# Side-chain swaps in a minibinder against a Mucilaginibacter humi T9SS protein

The starting design is a helical minibinder of 64 residues, modelled against the strands of a T9SS type A sorting domain-containing protein from Mucilaginibacter humi. All structures and binding effects described here are computed, not measured.

Target: MYADNVVNNITANLISVYPNPVKSMLNLTVTPATTATANYKITITNTTGSLIKSSTSNNPTWQGDVSALSPGTYFIQVTNIISNTVTGKSTFIKM

Starting design: SNDDEFYAAILKQLISLVKIDPKMAKKFFEQFLKDNKDKDFDDEAKKLIDRLAKAIEEAEAKNQ

In silico complex, binder last:
Amino acid sequence: MYADNVVNNITANLISVYPNPVKSMLNLTVTPATTATANYKITITNTTGSLIKSSTSNNPTWQGDVSALSPGTYFIQVTNIISNTVTGKSTFIKM
Amino acid sequence: SNDDEFYAAILKQLISLVKIDPKMAKKFFEQFLKDNKDKDFDDEAKKLIDRLAKAIEEAEAKNQ
């Protein structure tokens, strides 16, 4: 029963995005953090799919300044650059 | 990646926000609906939209 709800979760179980809501500095971690070396692309879009911010990280962690974003709801996705696969998806609320 | 998964996640986060700041949850919900007025939401998102609207209405009634 609850396993059917896993499909409704974005692959966000592999990433954590905090704080949420956020005012200025957004943090992201890839779980499990035991991956030694990684190349990640972090993309933030609005709900219509327009690109807001793009960044990269060689670490399972990332921090970004989102203070310039208008208050609202946003999508965030992490892609492994080497494999070109989605590592995780999440959402956050900018206050 | 599938935008429908993002919509469900946002709507769930807004439902949780109602408990913390119902006025801001309402503002963001209205903005979300305006921005996505032409979106044909899947059944899960439609259910979450209804639940969010109801949660906001209940929160407003409590403050009356």

Helix 1 supplies most of the interface. Its Phe6, Tyr7, Ile10, Leu14 and Leu17 cover a strip of the target that includes Thr73, Phe75, Thr91 and Ile93. Binder Glu5 forms a salt bridge with target Lys89, while binder Tyr7 and Gln13 hydrogen-bond to the target's Thr47 backbone and Thr91, respectively. On helix 2, Phe28 rests against target Pro71, Gly72, Ile93 and Met95, and binder Phe32 and Asn36 meet target Thr47. This design is the first running best.

## Glu44Phe

Glu44Phe is predicted to impair binding. Binder Glu44 sits on helix 3 without a lasting target contact, and the variant cannot be placed reliably on the target. Contacts do not explain the loss, though an aromatic ring replacing a charge may disturb the binder itself.

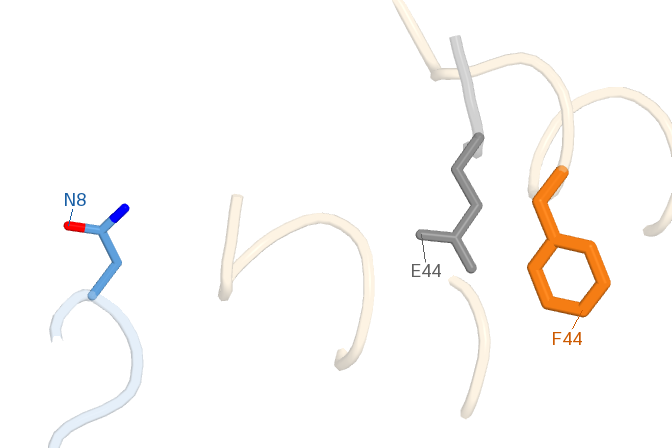
Glu44Phe near target Asn8, with the old side chain in gray, the new one in orange and the target in blue. Here and below, any dashes link polar atoms that lie close in one sampled model; only those that persist from model to model count as bonds in the text.

## Phe6Trp + Asn36Arg

Together, Phe6Trp + Asn36Arg are predicted to be neutral and are not kept. The larger ring still covers target Phe75 and Lys89, and touches Thr91 instead of Ser90. Binder positions 7 and 36 lose their hydrogen bonds to target Thr47, but binder Asp35 gains one, which may compensate.

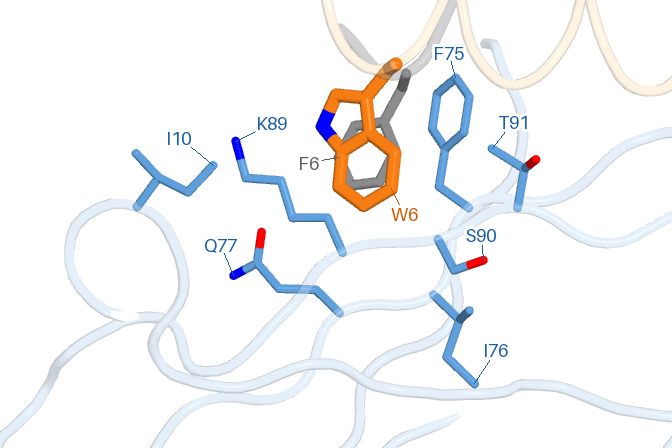
Phe6Trp beside target Phe75, Lys89, Ser90 and Thr91.

## Phe28Tyr

Phe28Tyr comes out behind in the prediction. The original ring lies against target Pro71, Gly72, Ile93 and Met95, whereas the variant's placement is uncertain. Tyrosine adds only a hydroxyl, which may be costly to bury on this largely nonpolar patch.

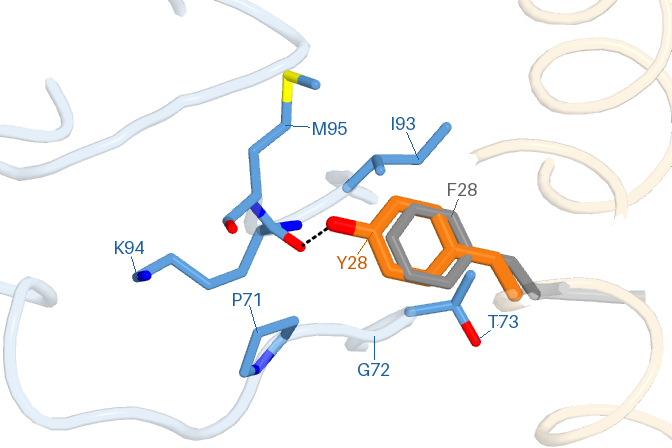
Phe28Tyr with target Pro71, Gly72, Ile93 and Met95.

## Leu17Gly + Glu44Asp

The variant Leu17Gly + Glu44Asp underperforms in silico, and no dependable binding geometry emerges. Glycine removes the helix 1 side chain that touches target Ile93 and tends to destabilize helices. That seems a likelier cause than shortening the binder's noncontacting Glu44, but the swaps are not tested separately.

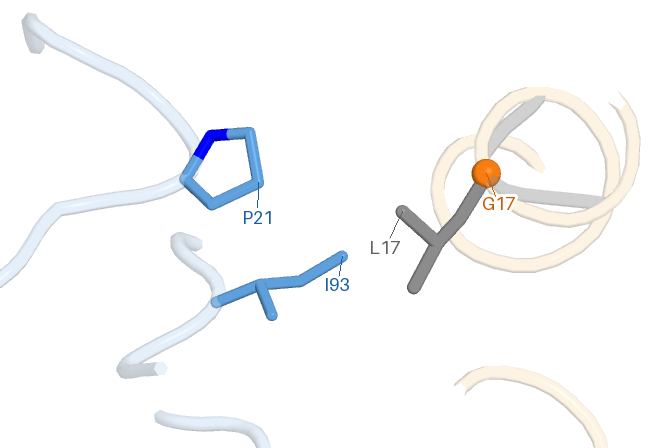
Leu17Gly near target Pro21 and Ile93, with the variant laid onto the earlier design's pose.

## Ser1Thr

Ser1Thr makes no appreciable difference to predicted binding. Neither small polar residue engages the target from the binder's N-terminus, and the starting design remains the running best.

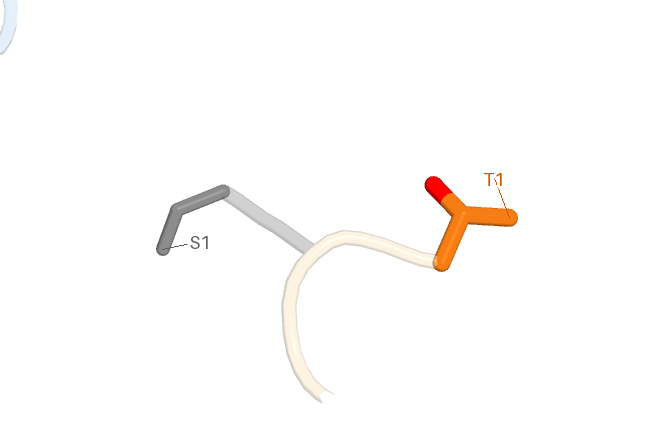
Ser1Thr, with the old binder laid onto the new pose and no target residue close enough to draw.

## Lys12Arg + Phe28Ile

Lys12Arg + Phe28Ile is predicted to improve binding and becomes the running best. Binder position 12 has no stable target contact before or after. The smaller Ile28 keeps target Pro71 and Gly72 but releases Ile93 and Met95, and helix 1 takes these up: Leu14 reaches target Ile93, binder Leu17 shifts from there to target Met95, and binder Asp21 joins it.

The binder's Glu5 salt bridge and its Phe32 contact with target Thr47 are lost. A compact residue at position 28 may let helix 1 settle more favorably, although neither swap can be credited alone.

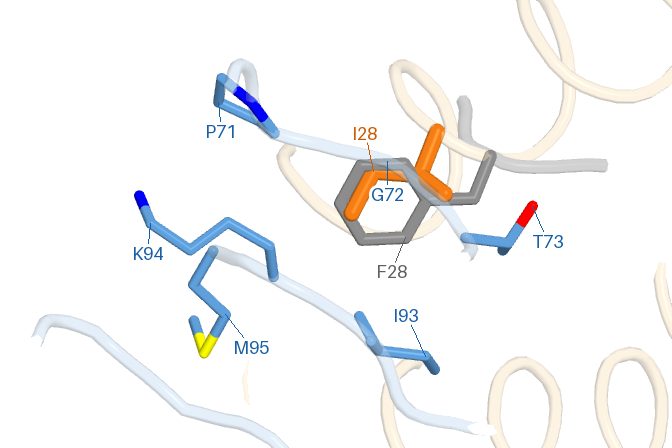
Phe28Ile with target Pro71, Gly72, Ile93 and Met95.

## Ile10Ala + Ile28Tyr

Ile10Ala + Ile28Tyr is expected to hurt badly. In the running best, binder Ile10 sits among target Thr73, Phe75 and Thr91, and binder Ile28 against target Pro71 and Gly72. The variant has no trustworthy placement. Alanine plausibly leaves a hollow in the middle of the interface, while tyrosine returns to a position where it has already fared poorly.

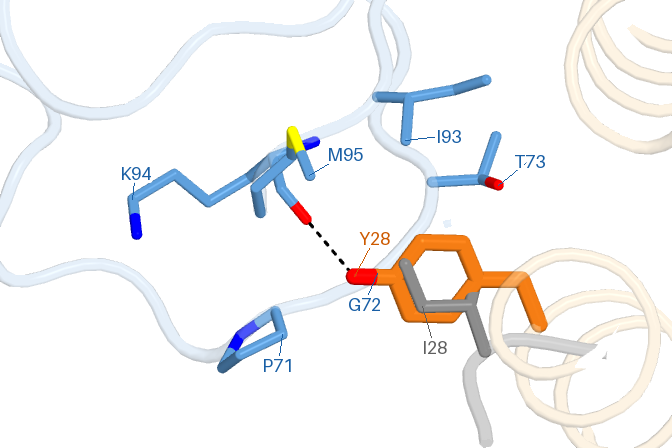
Ile28Tyr beside target Pro71, Gly72, Ile93 and Met95.

## Asp3Phe + Ile10Phe

With Asp3Phe + Ile10Phe, the design falls far behind in the prediction, and its position on the target is unresolved. Binder Asp3 now supplies the running best's salt bridge to target Lys89, which phenylalanine cannot form. At binder position 10, a rigid ring may be too large for the space isoleucine fills. Either swap could be responsible.

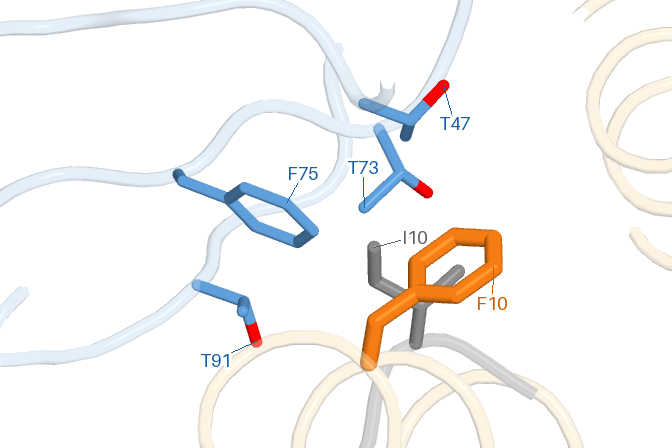
Ile10Phe among target Thr47, Thr73, Phe75 and Thr91.

## Ser16Arg

Ser16Arg outperforms the running best in silico and is carried forward. Neither side chain at this helix 1 position holds a target contact, so the contacts leave the gain unexplained. Arginine favors helices more than serine does and might help indirectly.

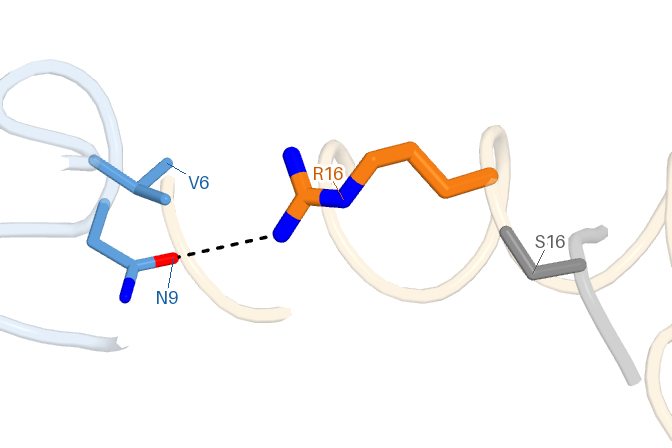
Ser16Arg near target Val6 and Asn9.

## Phe6Tyr + Tyr7Val

The pair Phe6Tyr + Tyr7Val is predicted to be strongly deleterious. Binder Tyr6 retains target Phe75, Lys89 and Thr91, but not Ser90. Binder Val7 loses both the hydrogen bond to the target's Thr47 backbone and the packing against Phe75. Elsewhere, binder Gln13 gives up a hydrogen bond to target Asn20, while binder Leu14 gains target Thr73.

Phe6Trp + Asn36Arg sheds the same Tyr7 bond at no net predicted cost, so the missing ring may matter more here. A contribution from Tyr6 cannot be excluded.

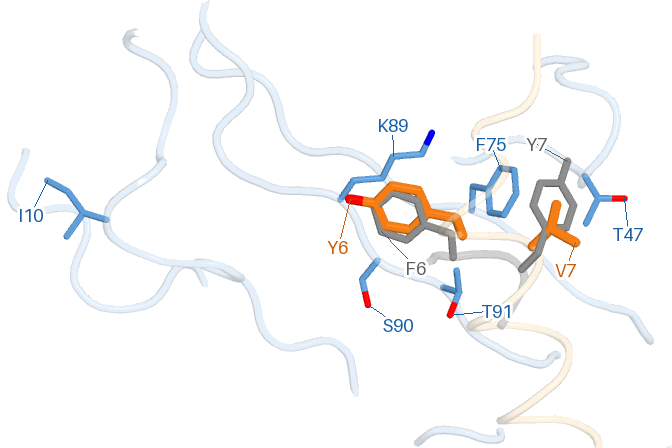
Phe6Tyr + Tyr7Val with target Thr47, Phe75, Lys89, Ser90 and Thr91.

## Ala9Gly

Ala9Gly is predicted to impair binding severely. Binder Ala9 only grazes target Thr91, and glycine loses even that. The bond from binder Gln13 to target Asn20 also disappears again. So large a penalty for one methyl group suggests that flexible glycine loosens helix 1 where it presents its main contacts.

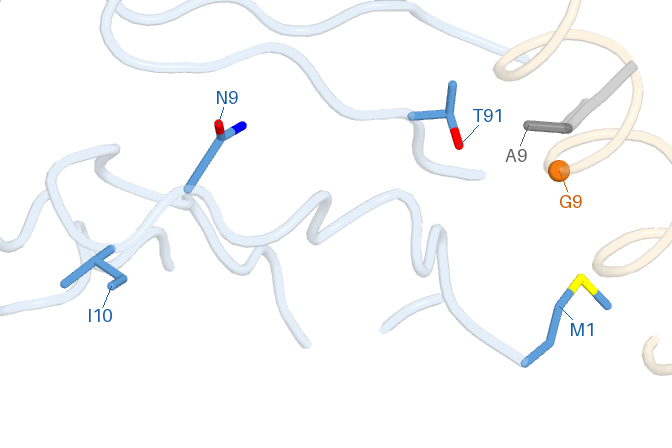
Ala9Gly near the target's Met1, Asn9, Ile10 and Thr91.

## Arg16His

Arg16His comes out about level in the prediction, so arginine stays. Histidine likewise makes no persistent target contact, suggesting that this binder position does not specifically need arginine.

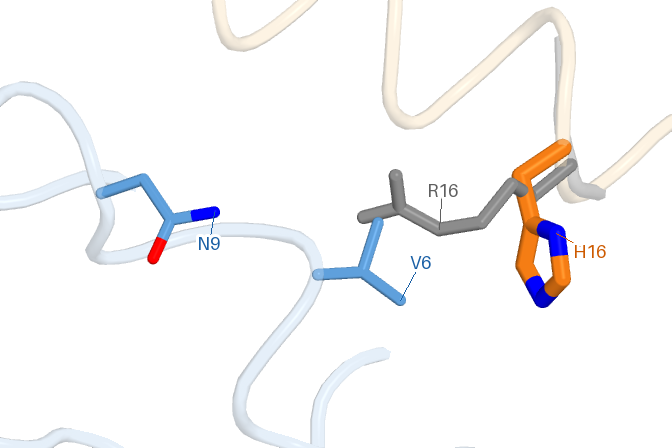
Arg16His near target Val6 and Asn9.

## Arg16Leu

Arg16Leu is expected to hurt. Neither residue engages the target, so contacts again offer no explanation. Leucine is a good helix former, which means helix preference alone cannot account for the results at binder position 16. A sizeable polar side chain may simply suit the site better.

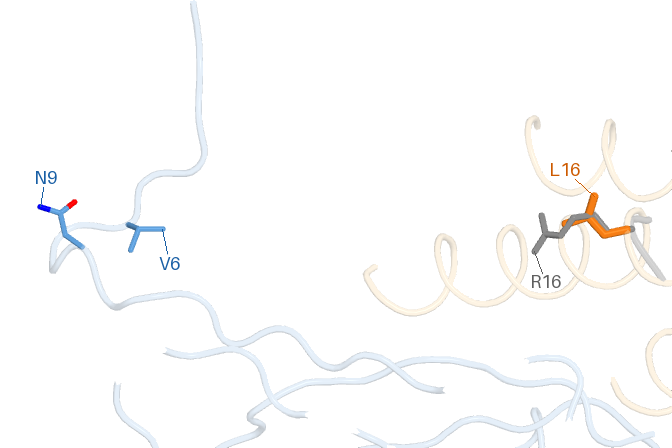
Arg16Leu near target Val6 and Asn9.

## Phe6Leu + Ala9Ser

Phe6Leu + Ala9Ser comes out ahead in the prediction, and both swaps enter the running best. Leucine preserves the ring's contacts with target Phe75, Lys89, Ser90 and Thr91. Binder Ser9 turns a glancing touch on target Thr91 into a hydrogen bond, and binder Leu14 picks up target Thr73. Adding a polar bond while retaining the packing is a plausible reason for the gain, but each swap's share is unknown.

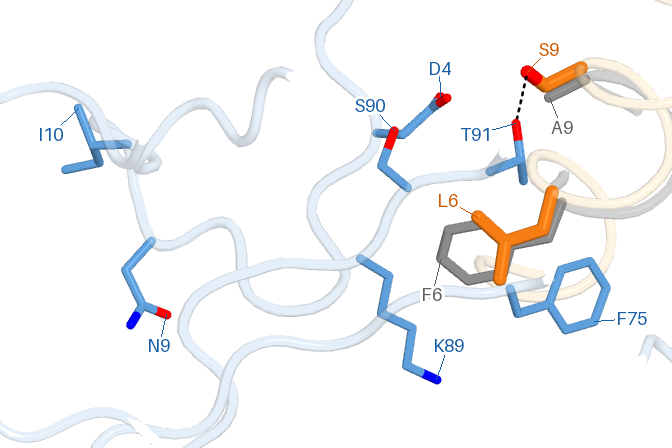
Phe6Leu + Ala9Ser with target Phe75, Lys89, Ser90 and Thr91.

## Met24Gln

Met24Gln is predicted to be neutral and is not adopted. On helix 2, methionine brushes target Pro71 and Met95, whereas glutamine lies against Met95 alone. This edge of the interface appears to accept either flexible side chain.

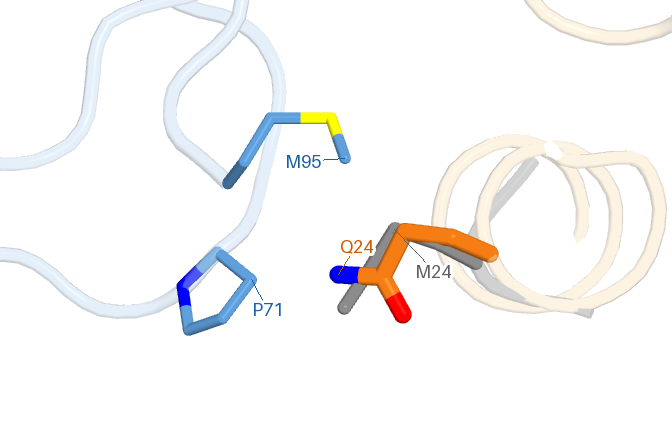
Met24Gln beside target Pro71 and Met95.

## Asn2Asp + Asp3Leu

Asn2Asp + Asp3Leu leaves predicted binding about the same, and the running best stands. The salt bridge to target Lys89 passes from binder position 3 to the previously unengaged position 2, while Leu3 reaches target Phe75. The acid can apparently move, but the added packing brings no evident net benefit.

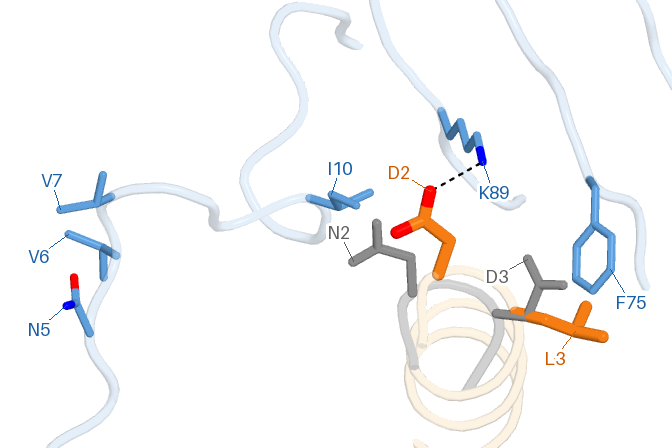
Asn2Asp + Asp3Leu with target residues including Phe75 and Lys89.

## Asn2Asp + Leu17Phe

Combining Asn2Asp + Leu17Phe gives a variant that underperforms in silico. Binder Asp2 gains a salt bridge to target Lys89, and Phe17 adds target Pro21 to leucine's contacts with Ile93 and Met95. Binder Ile10 also reaches target Phe92. These gains do not explain the decline. The bulkier ring may strain the fit, or the binder's adjacent Asp2 and Asp3 may repel each other.

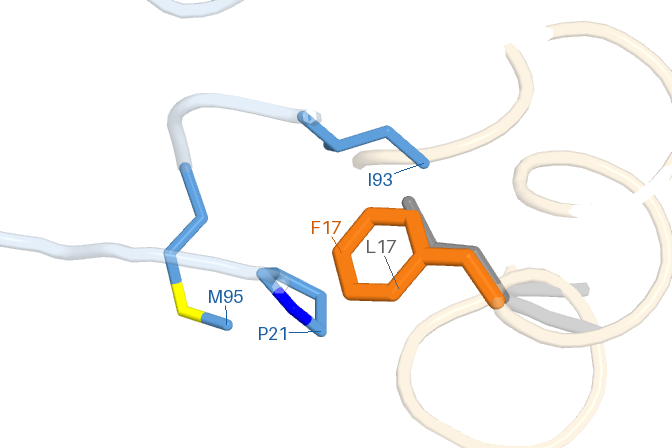
Leu17Phe beside target Pro21, Ile93 and Met95.

## The resulting design and what the target favors

The overall best carries Phe6Leu + Ala9Ser + Lys12Arg + Ser16Arg + Phe28Ile. It comes out far ahead of the starting design in the prediction, with a confidently modelled interface.

Final design: SNDDELYASILRQLIRLVKIDPKMAKKIFEQFLKDNKDKDFDDEAKKLIDRLAKAIEEAEAKNQ

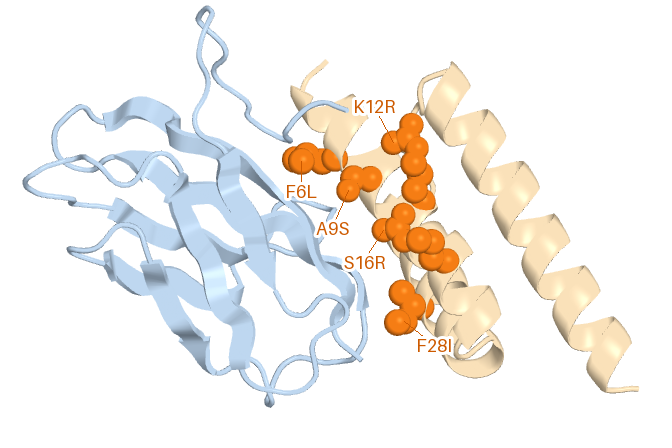
The final complex, with the target in pale blue, the binder in pale orange and side chains that differ from the start as orange spheres.

The predictions favor a helix that lays medium-sized aliphatic side chains along the target's strands. Binder Leu6 and Ile10 cover the area around target Phe75 and Thr91, and binder Leu14 and Leu17 extend the strip over target Thr73, Ile93 and Met95. Binder Tyr7 adds a ring against target Phe75 and a bond to the Thr47 backbone. On helix 2, a compact nonpolar residue at position 28 suits target Pro71 and Gly72, while binder Phe32, back in contact in the final model, joins Asn36 at target Thr47.

Around this core, the favored binder places an acid at position 2 or 3 for target Lys89, a small hydroxyl at position 9 for target Thr91, and glutamine at position 13 for target Asn20 and Thr91. Binder position 16 does best with arginine or histidine, despite lacking a steady contact.

On the binder, the predictions argue against glycine at position 9, tyrosine at 28, leucine at 16 and phenylalanine at 44. Less directly, paired swaps warn against shrinking Tyr7 or making Ile10 or Leu17 either tiny or aromatic, even where a larger side chain would touch more of the target.